# Shaping a minibinder against a Hyphomicrobiales thioesterase

The target was a thioesterase from Hyphomicrobiales, or possibly one domain of it. The binding site combined a helical surface with neighbouring strands and loops, and the starting design was a helical minibinder of 76 residues.

Target sequence: MAVEARRLEPVDGVFGIAAASRVLIETLPSWMQELGLLVEAVEAGRPASAPPDWQPGAIVRLPFSVRLARGGIVCSQALMAAADTAMALACAAVWNGQRPTSAVDQTIHFLRPANVDILADARIVRIGRNTVFGRVSLSSAVDGREIGMVSTAYAIL

Starting binder: SDLRFLRHLLRGAQYARDERTEEEYARTIANFLAEHPDRDPEAQRLRRELFAARTPEEREAARRRVFEYAERVLDQ

In silico complex, binder last:
Amino acid sequence: MAVEARRLEPVDGVFGIAAASRVLIETLPSWMQELGLLVEAVEAGRPASAPPDWQPGAIVRLPFSVRLARGGIVCSQALMAAADTAMALACAAVWNGQRPTSAVDQTIHFLRPANVDILADARIVRIGRNTVFGRVSLSSAVDGREIGMVSTAYAIL
Amino acid sequence: SDLRFLRHLLRGAQYARDERTEEEYARTIANFLAEHPDRDPEAQRLRRELFAARTPEEREAARRRVFEYAERVLDQ
């Protein structure tokens, strides 16, 4: 049985912080909502100060919590959940709304342990006819050190 | 619930890393409070003041008033 994707209408016709926040609080399963993910940014359009290699995307904050830590270090499951959620918001930003997708592949490399808030910076690398390719950089919200790198692929249903 | 969404927005605003993001959160909160069923006159005024603010100082003050009101709503 396919899971029905809920389309959230933007407040003023743009998928921004309001719409993204409703995705986090209303459309995720209840156990994922307990991660406490916060929207840090939604970048559907290129900012004036954007570097040449800028890509549309979204940034999600994963607050540090002992509930999500193992031996004082943020667990890999929370990192992967944050990355996947950030990609969903990135896609919604580009499409100005959510569309049904199915994860095909998600590869994460863990570079450094972290006991701080994490920023998951998700970027759309390419949208093909039936596929989305993305990348997520996981970094320390305190000092910007890279915690992990994620590459993703989704089928557009 | 309505209060869960408001709490989420206020928390997000507290972590905003720049003025643009903080402003977007403030506008989202102000709209949320002004459009809710009670049609609270204070929420309506705060939204008008936030959207009408012209100088950086006026915007900062208006955002702070919105956040402070949201905190009071959550404490009830």
């Amino acid at each position: 049985m396919a899971v029905e994707a809920r389309r959230l209408e933007p407040v003023d016709g743009v998928f921004g912080i309001a719409a993204a926040s409703r995705v986090l609080i209303e459309t995720l399963p209840s156990w994922m909502q307990e991660l406490g993910l916060l929207v840090e940014a939604v970048e559907a359009g290129r900012p004036a100060s954007a570097p040449p290699d800028w890509q549309p995307g979204a940034i999600v904050r994963l607050p540090f919590s002992v509930r999500l830590a193992r031996g004082g270090i943020v667990c890999s499951q929370a990192l992967m959940a944050a990355a996947d959620t950030a990609m969903a918001l990135a896609c919604a930003a580009v499409w100005n709304g959510q569309r049904p997708t199915s994860a095909v592949d998600q590869t994460i490399h863990f570079l450094r342990p972290a006991n701080v808030d994490i920023l998951a910076d998700a970027r759309i690398v390419r949208i093909g006819r039936n596929t989305v390719f993305g990348r997520v950089s996981l970094s320390s919200a305190v000092d910007g050190r890279e915690i992990g790198m994620v590459s993703t692929a989704y089928a557009i249903l | 619930s309505d209060l869960r969404f408001l709490r989420h927005l206020l928390r997000g605003a507290q972590y905003a890393r720049d003025e643009r993001t903080e402003e977007e959160y403030a506008r989202t909160i102000a709209n949320f409070l002004a459009e809710h069923p009670d049609r609270d006159p204070e929420a309506q005024r705060l939204r008008r003041e936030l959207f009408a603010a012209r100088t950086p100082e006026e915007r900062e003050a208006a955002r702070r008033r919105v956040f402070e009101y949201a905190e009071r709503v959550l404490d009830q």

The binder's first helix ran past the target's Ser21, Arg22, Ile25 and Leu38. A connecting loop reached the target's Glu40, and the second helix met its Ile17 and Ala18.

A script chose the edits, applying them each time to the best design so far, called the parent sequence here. All structures and effects came from computational prediction, and none was confirmed by experiment.

## The two contact helices and their surroundings

The first design combined R11Y, G12Y and E24L, a set predicted to reduce affinity sharply. In the parent sequence, the binder's Arg11 rested on the target's Leu38, Gly12 grazed the same residue, and Glu24 hydrogen-bonded to the backbone of the target's Ile17. The variant had no reliable bound structure, and the loss could not be assigned to any one edit.

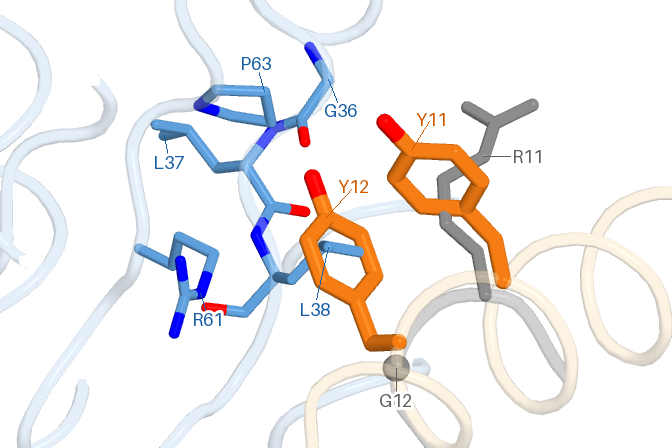
G12Y and R11Y are laid onto the earlier pose near the target's Leu37, Leu38 and Arg61, with old side chains gray, new ones orange and target residues blue. In every panel, a dashed line is a polar contact in that particular model; the discussion ignores those that don't recur across predictions.

With Y69F, the binder was expected to bind about as tightly as before. Neither ring made steady contact with the target from this position in the fourth helix, so the missing hydroxyl probably mattered little. The parent sequence was kept.

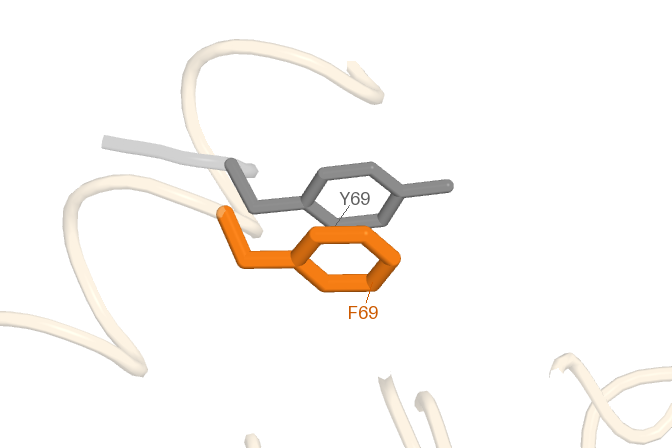
Y69F is shown with no target residue close enough to draw.

R4F weakened predicted binding and was dropped. The binder's Arg4 had hydrogen-bonded to the target's Gln33, whereas phenylalanine found no lasting contact, and the binder's His8 also came off the target's Ser21. A rigid aromatic ring seemed a poor fit beside this polar partner.

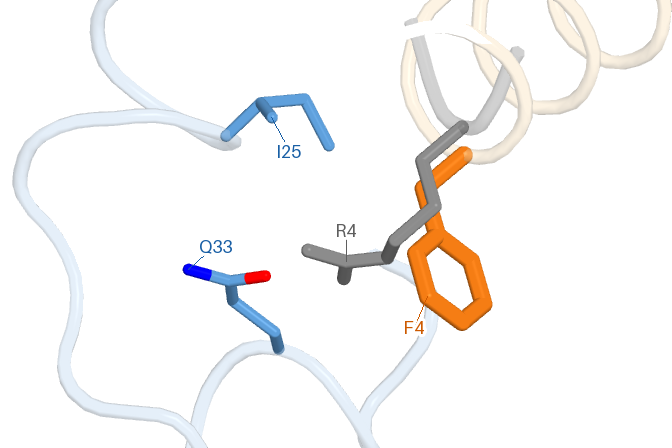
R4F is shown beside the target's Ile25 and Gln33.

H36M left the binder about equally potent in the prediction and was not retained. Neither histidine nor methionine engaged the target steadily from this loop. Elsewhere, the binder's Arg17 moved away from the like-charged Arg61 of the target, without evident benefit.

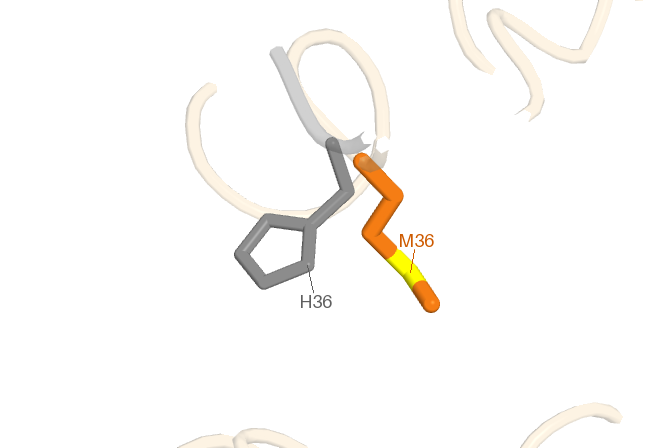
H36M is shown with no target residue within drawing range.

Predicted affinity after T21D was greatly reduced. The binder's Thr21, in the second helix, had lightly touched the target's Ile17 and Glu40, and with aspartate the complex could not be modelled with confidence. A carboxylate next to both a hydrophobic side chain and another acid was plausibly unfavorable on both counts.

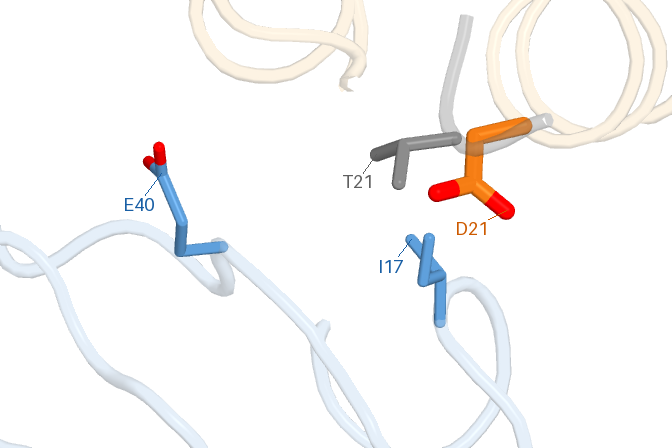
T21D is shown near the target's Ile17 and Glu40.

G12F was predicted to be a strongly affinity-reducing change. The binder's Gly12 had just brushed the target's Leu38, and the phenylalanine variant gave no dependable pose. The first helix probably lay too close to the target here to fit a ring, which might also have been enough to undo the earlier design containing G12Y.

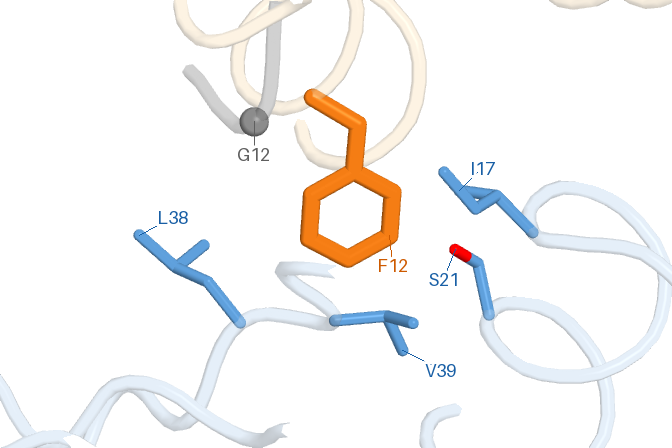
G12F is shown among the target's Ile17, Ser21, Leu38 and Val39.

With E24Q, the binder was expected to bind less tightly, so the starting design remained the parent sequence. Glutamine still packed against the target's Ile17 but lost the glutamate's hydrogen bond to its backbone. A carboxylate is a stronger acceptor than an amide and may have suited this spot better.

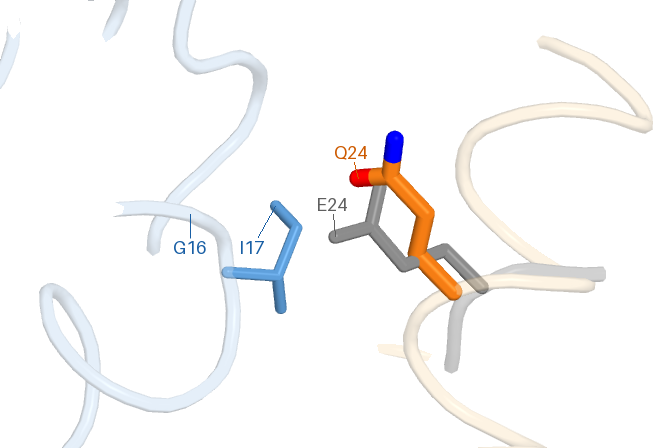
E24Q is shown beside the target's Gly16 and Ile17.

T28A improved predicted binding and entered the parent sequence. Both threonine and alanine sat against the target's Ala18, but a nonpolar side chain may have matched that methyl group better. The binder's Arg11 gained a hydrogen bond to the backbone of the target's Gly36, while the binder's Phe5 left the target's Ile25. The binder's Glu24 also lost its backbone bond to Ile17, so that bond was evidently not essential.

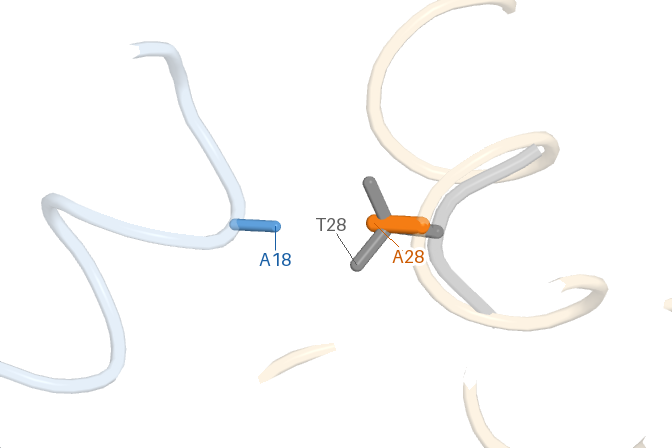
T28A is shown facing the target's Ala18.

## Along the target's strands

H8N left the modelled binder about as potent as the parent sequence and was set aside. The binder's His8 had packed against the target's Ser21, Leu24, Ile25 and Leu38. The smaller asparagine kept Ile25 and hydrogen-bonded to the backbone of the target's Leu37. Among shifts elsewhere, the binder's Glu24 regained its backbone bond and Arg11 lost its own, so gains and losses appeared to balance.

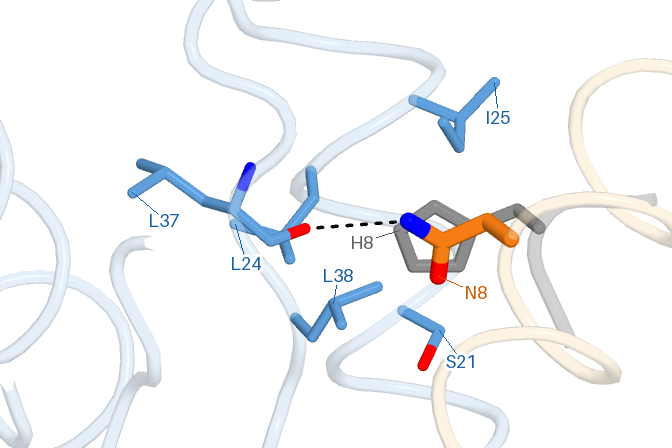
H8N is shown among the target's Ser21, Leu24, Ile25, Leu37 and Leu38.

After G12V, E24I and F32E together, predicted affinity fell steeply. The replaced residues had lain by the target's Leu38, Ile17 and Arg22, respectively, and no trustworthy complex emerged. Crowding at binder position 12 would fit the earlier results, although the other edits could also have contributed.

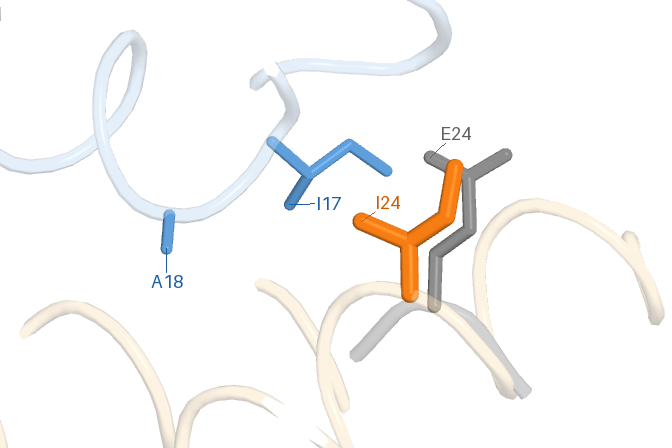
E24I is laid onto the earlier pose near the target's Ile17 and Ala18.

Y15R was predicted to be affinity-neutral and was not carried forward. Like the binder's Tyr15, arginine packed against the target's Leu38 and Arg61 and kept a backbone hydrogen bond with Arg61. It added a salt bridge to the target's Asp117, and the binder's Thr21 and Tyr25 also gained contacts. These additions brought no clear advantage, perhaps in part because charged groups give up favorable contact with water when they pair.

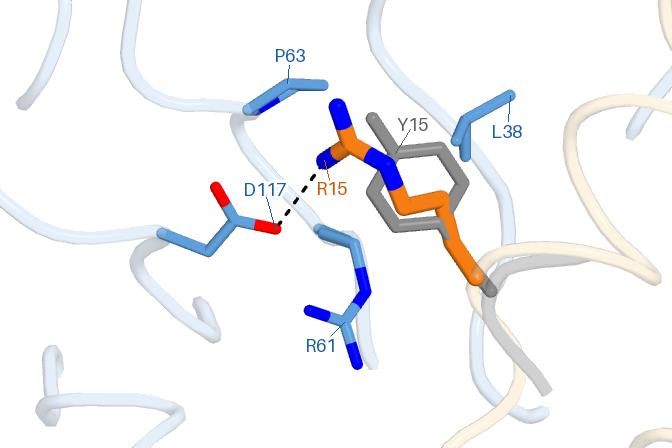
Y15R is shown with the target's Leu38, Arg61, Pro63 and Asp117.

With D18S, the binder was expected to bind more tightly, and this design became the parent sequence. Asp18, in the binder's connecting loop, had made no steady contact, and serine only skimmed the target's Glu40. Removing a negative charge near that acid may have let the loop settle.

Around the edit, the binder's Thr21 gained a hydrogen bond to the backbone of Glu40, its Arg17 gained one to the backbone of the target's Ala141, and its Phe5 returned to the target's Ile25. The predicted gain came despite losses, including the salt bridge between Arg17 and Glu40.

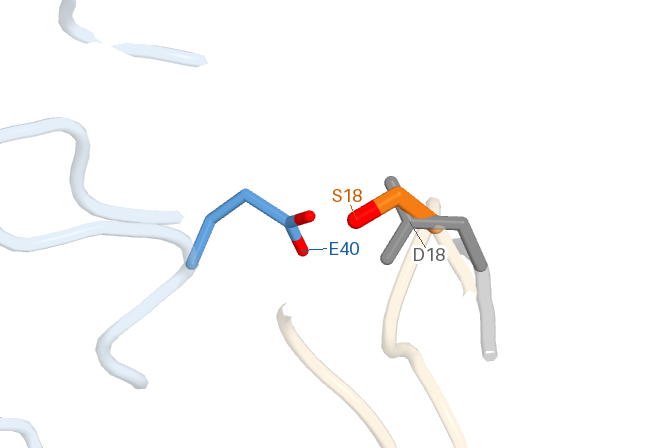
D18S is shown near the target's Glu40.

## The target's helical face and the edges of the site

F5Y, H8N and H36Q together improved predicted binding, and all three joined the parent sequence. The binder's Phe5 had packed against the target's Ala18, Ser21, Arg22 and Ile25. Tyrosine stayed on Ser21 and Arg22 and added a hydrogen bond to the backbone of Ala18. The binder's Asn8 again bonded to the backbone of the target's Leu37, Gln36 stayed clear of the target, and the binder's Asp2 formed a salt bridge with Arg22.

The tyrosine hydroxyl was a plausible contributor, since H8N alone had been neutral in an earlier parent sequence. Because the edits arrived together, however, none could take the credit.

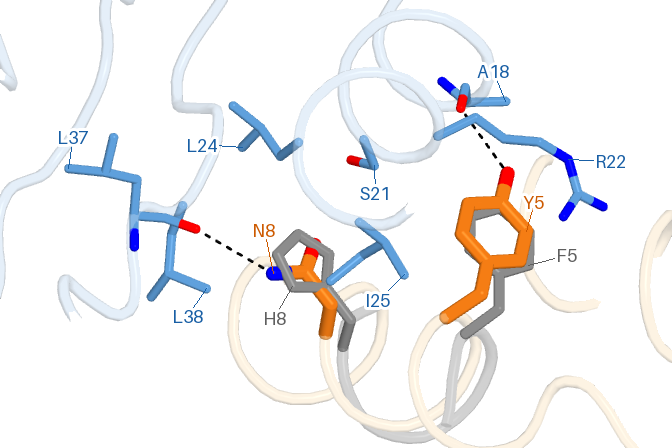
F5Y and H8N are shown against the target's Ala18, Ser21, Arg22, Ile25 and Leu37.

R4Q left predicted potency roughly equal to that of the parent sequence and was not kept. By now the binder's Arg4 packed on the target's Ile25 and hydrogen-bonded to its backbone and to Gln33. Glutamine only brushed those residues, suggesting that the arginine's contacts added little in this setting.

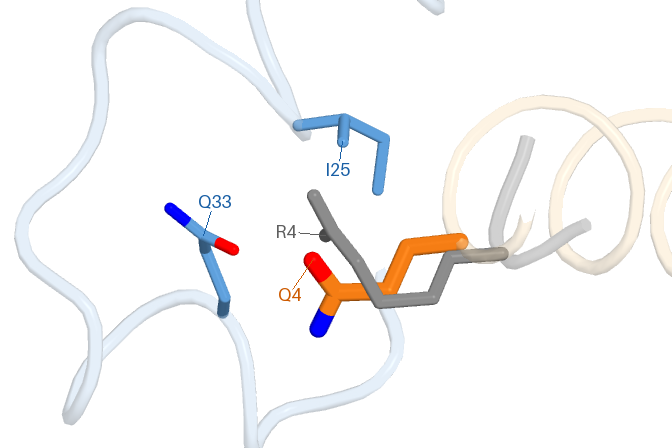
R4Q is shown by the target's Ile25 and Gln33.

Predicted affinity after R4M was likewise essentially unchanged, and Arg4 stayed. Methionine made only glancing contact with the target's Ile25 and Gln33, without the hydrogen bonds. Lost bonds therefore seemed an incomplete explanation for R4F. Flexibility may have mattered more, although phenylalanine was tried in a different parent sequence.

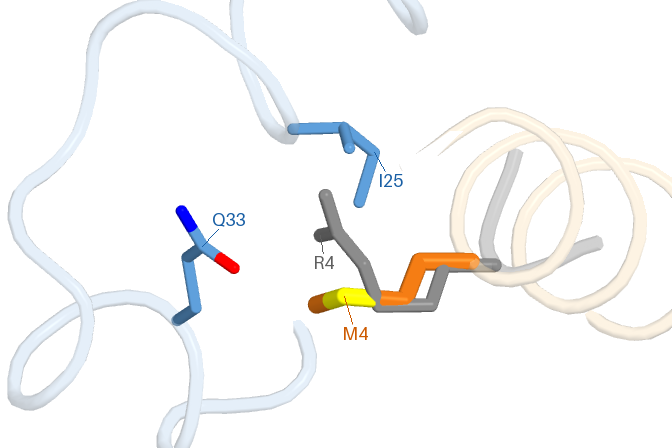
R4M is shown by the target's Ile25 and Gln33.

Y5I was predicted to be an affinity-reducing change and was discarded. Isoleucine packed against the target's Arg22, Ile25 and Glu26, giving up the tyrosine's contact with Ser21 and its bond to the Ala18 backbone. The short, branched side chain apparently could not replace the ring's reach or its hydroxyl.

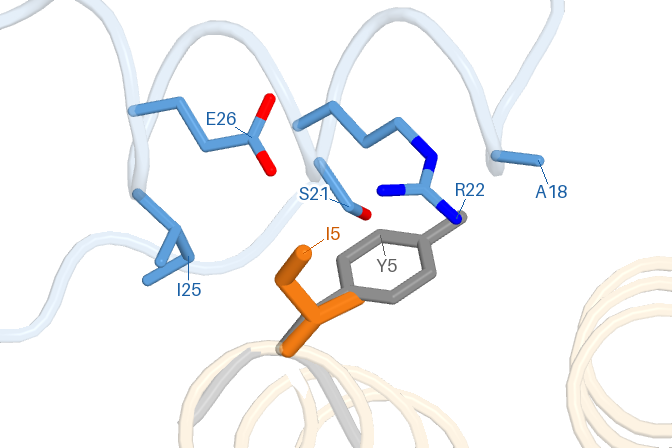
Y5I is shown with the target's Ala18, Ser21, Arg22, Ile25 and Glu26.

With R17G, the binder was expected to bind just as tightly, and the parent sequence stood. Glycine kept the binder loop's backbone hydrogen bond to the target's Glu40, but lost the packing on Glu40 and Leu119 and the bond to Ala141. Relief from the target's positively charged Arg61 may have offset this. Elsewhere, the binder's Arg11 and Tyr15 gained contacts while Asn8 lost its backbone bond.

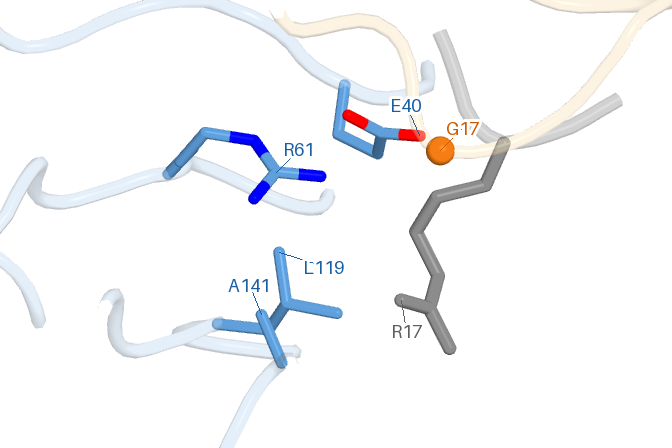
R17G is shown with the target's Glu40, Arg61, Leu119 and Ala141.

A28V had no clear effect on predicted binding and was not adopted. Valine rested on the target's Ala18 as alanine had, and the binder's Glu24 recovered its bond to the backbone of the target's Ile17. Since valine resembles threonine in size, the earlier gain from T28A may have owed more to removing a hydroxyl than to removing bulk.

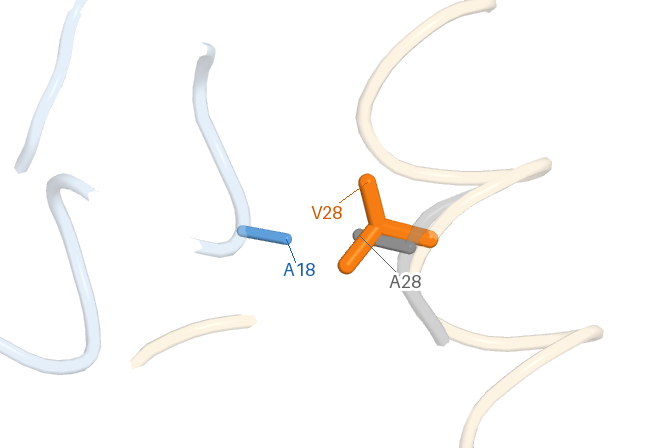
A28V is shown facing the target's Ala18.

## What this target wants from a binder

The best design carried F5Y, H8N, D18S, T28A and H36Q. It had a confidently modelled interface and was predicted to bind far better than the starting design.

Final binder: SDLRYLRNLLRGAQYARSERTEEEYARAIANFLAEQPDRDPEAQRLRRELFAARTPEEREAARRRVFEYAERVLDQ

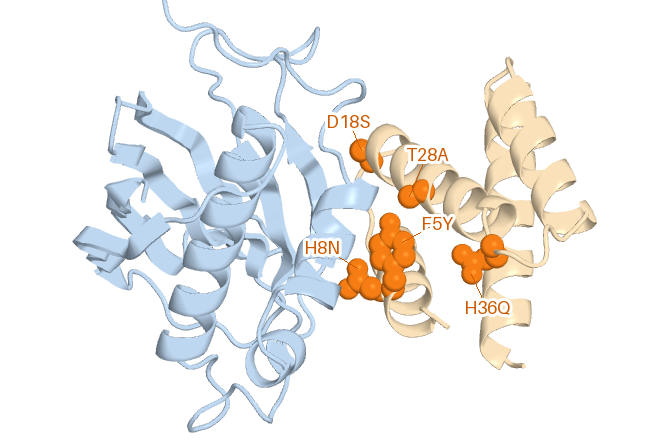
The final complex is shown with the target pale blue, the binder pale orange and the side chains that differ from the start as orange spheres.

On the binder's first helix, the predictions favored an aromatic residue at position 5, with tyrosine lying on the target's Ser21 and Arg22 and reaching the Ala18 backbone. They also favored glycine at position 12, beside the target's Leu38. Position 8 accepted histidine or asparagine, position 15 tyrosine or arginine, and position 4 several flexible side chains.

In the binder's loop and second helix, the predictions favored neutral, polar Ser18 and Thr21 near the target's Glu40, while the side chain at position 17 was dispensable. They preferred glutamate to glutamine at position 24 and a small nonpolar residue at 28. The binder's Tyr25, never edited, packed on the target's Ile17 and Val39 and bonded to the Val39 backbone.

The predictions argued most strongly against bulk at binder position 12 and aspartate at 21. They also disfavored aspartate at 18, phenylalanine at 4 and isoleucine at 5.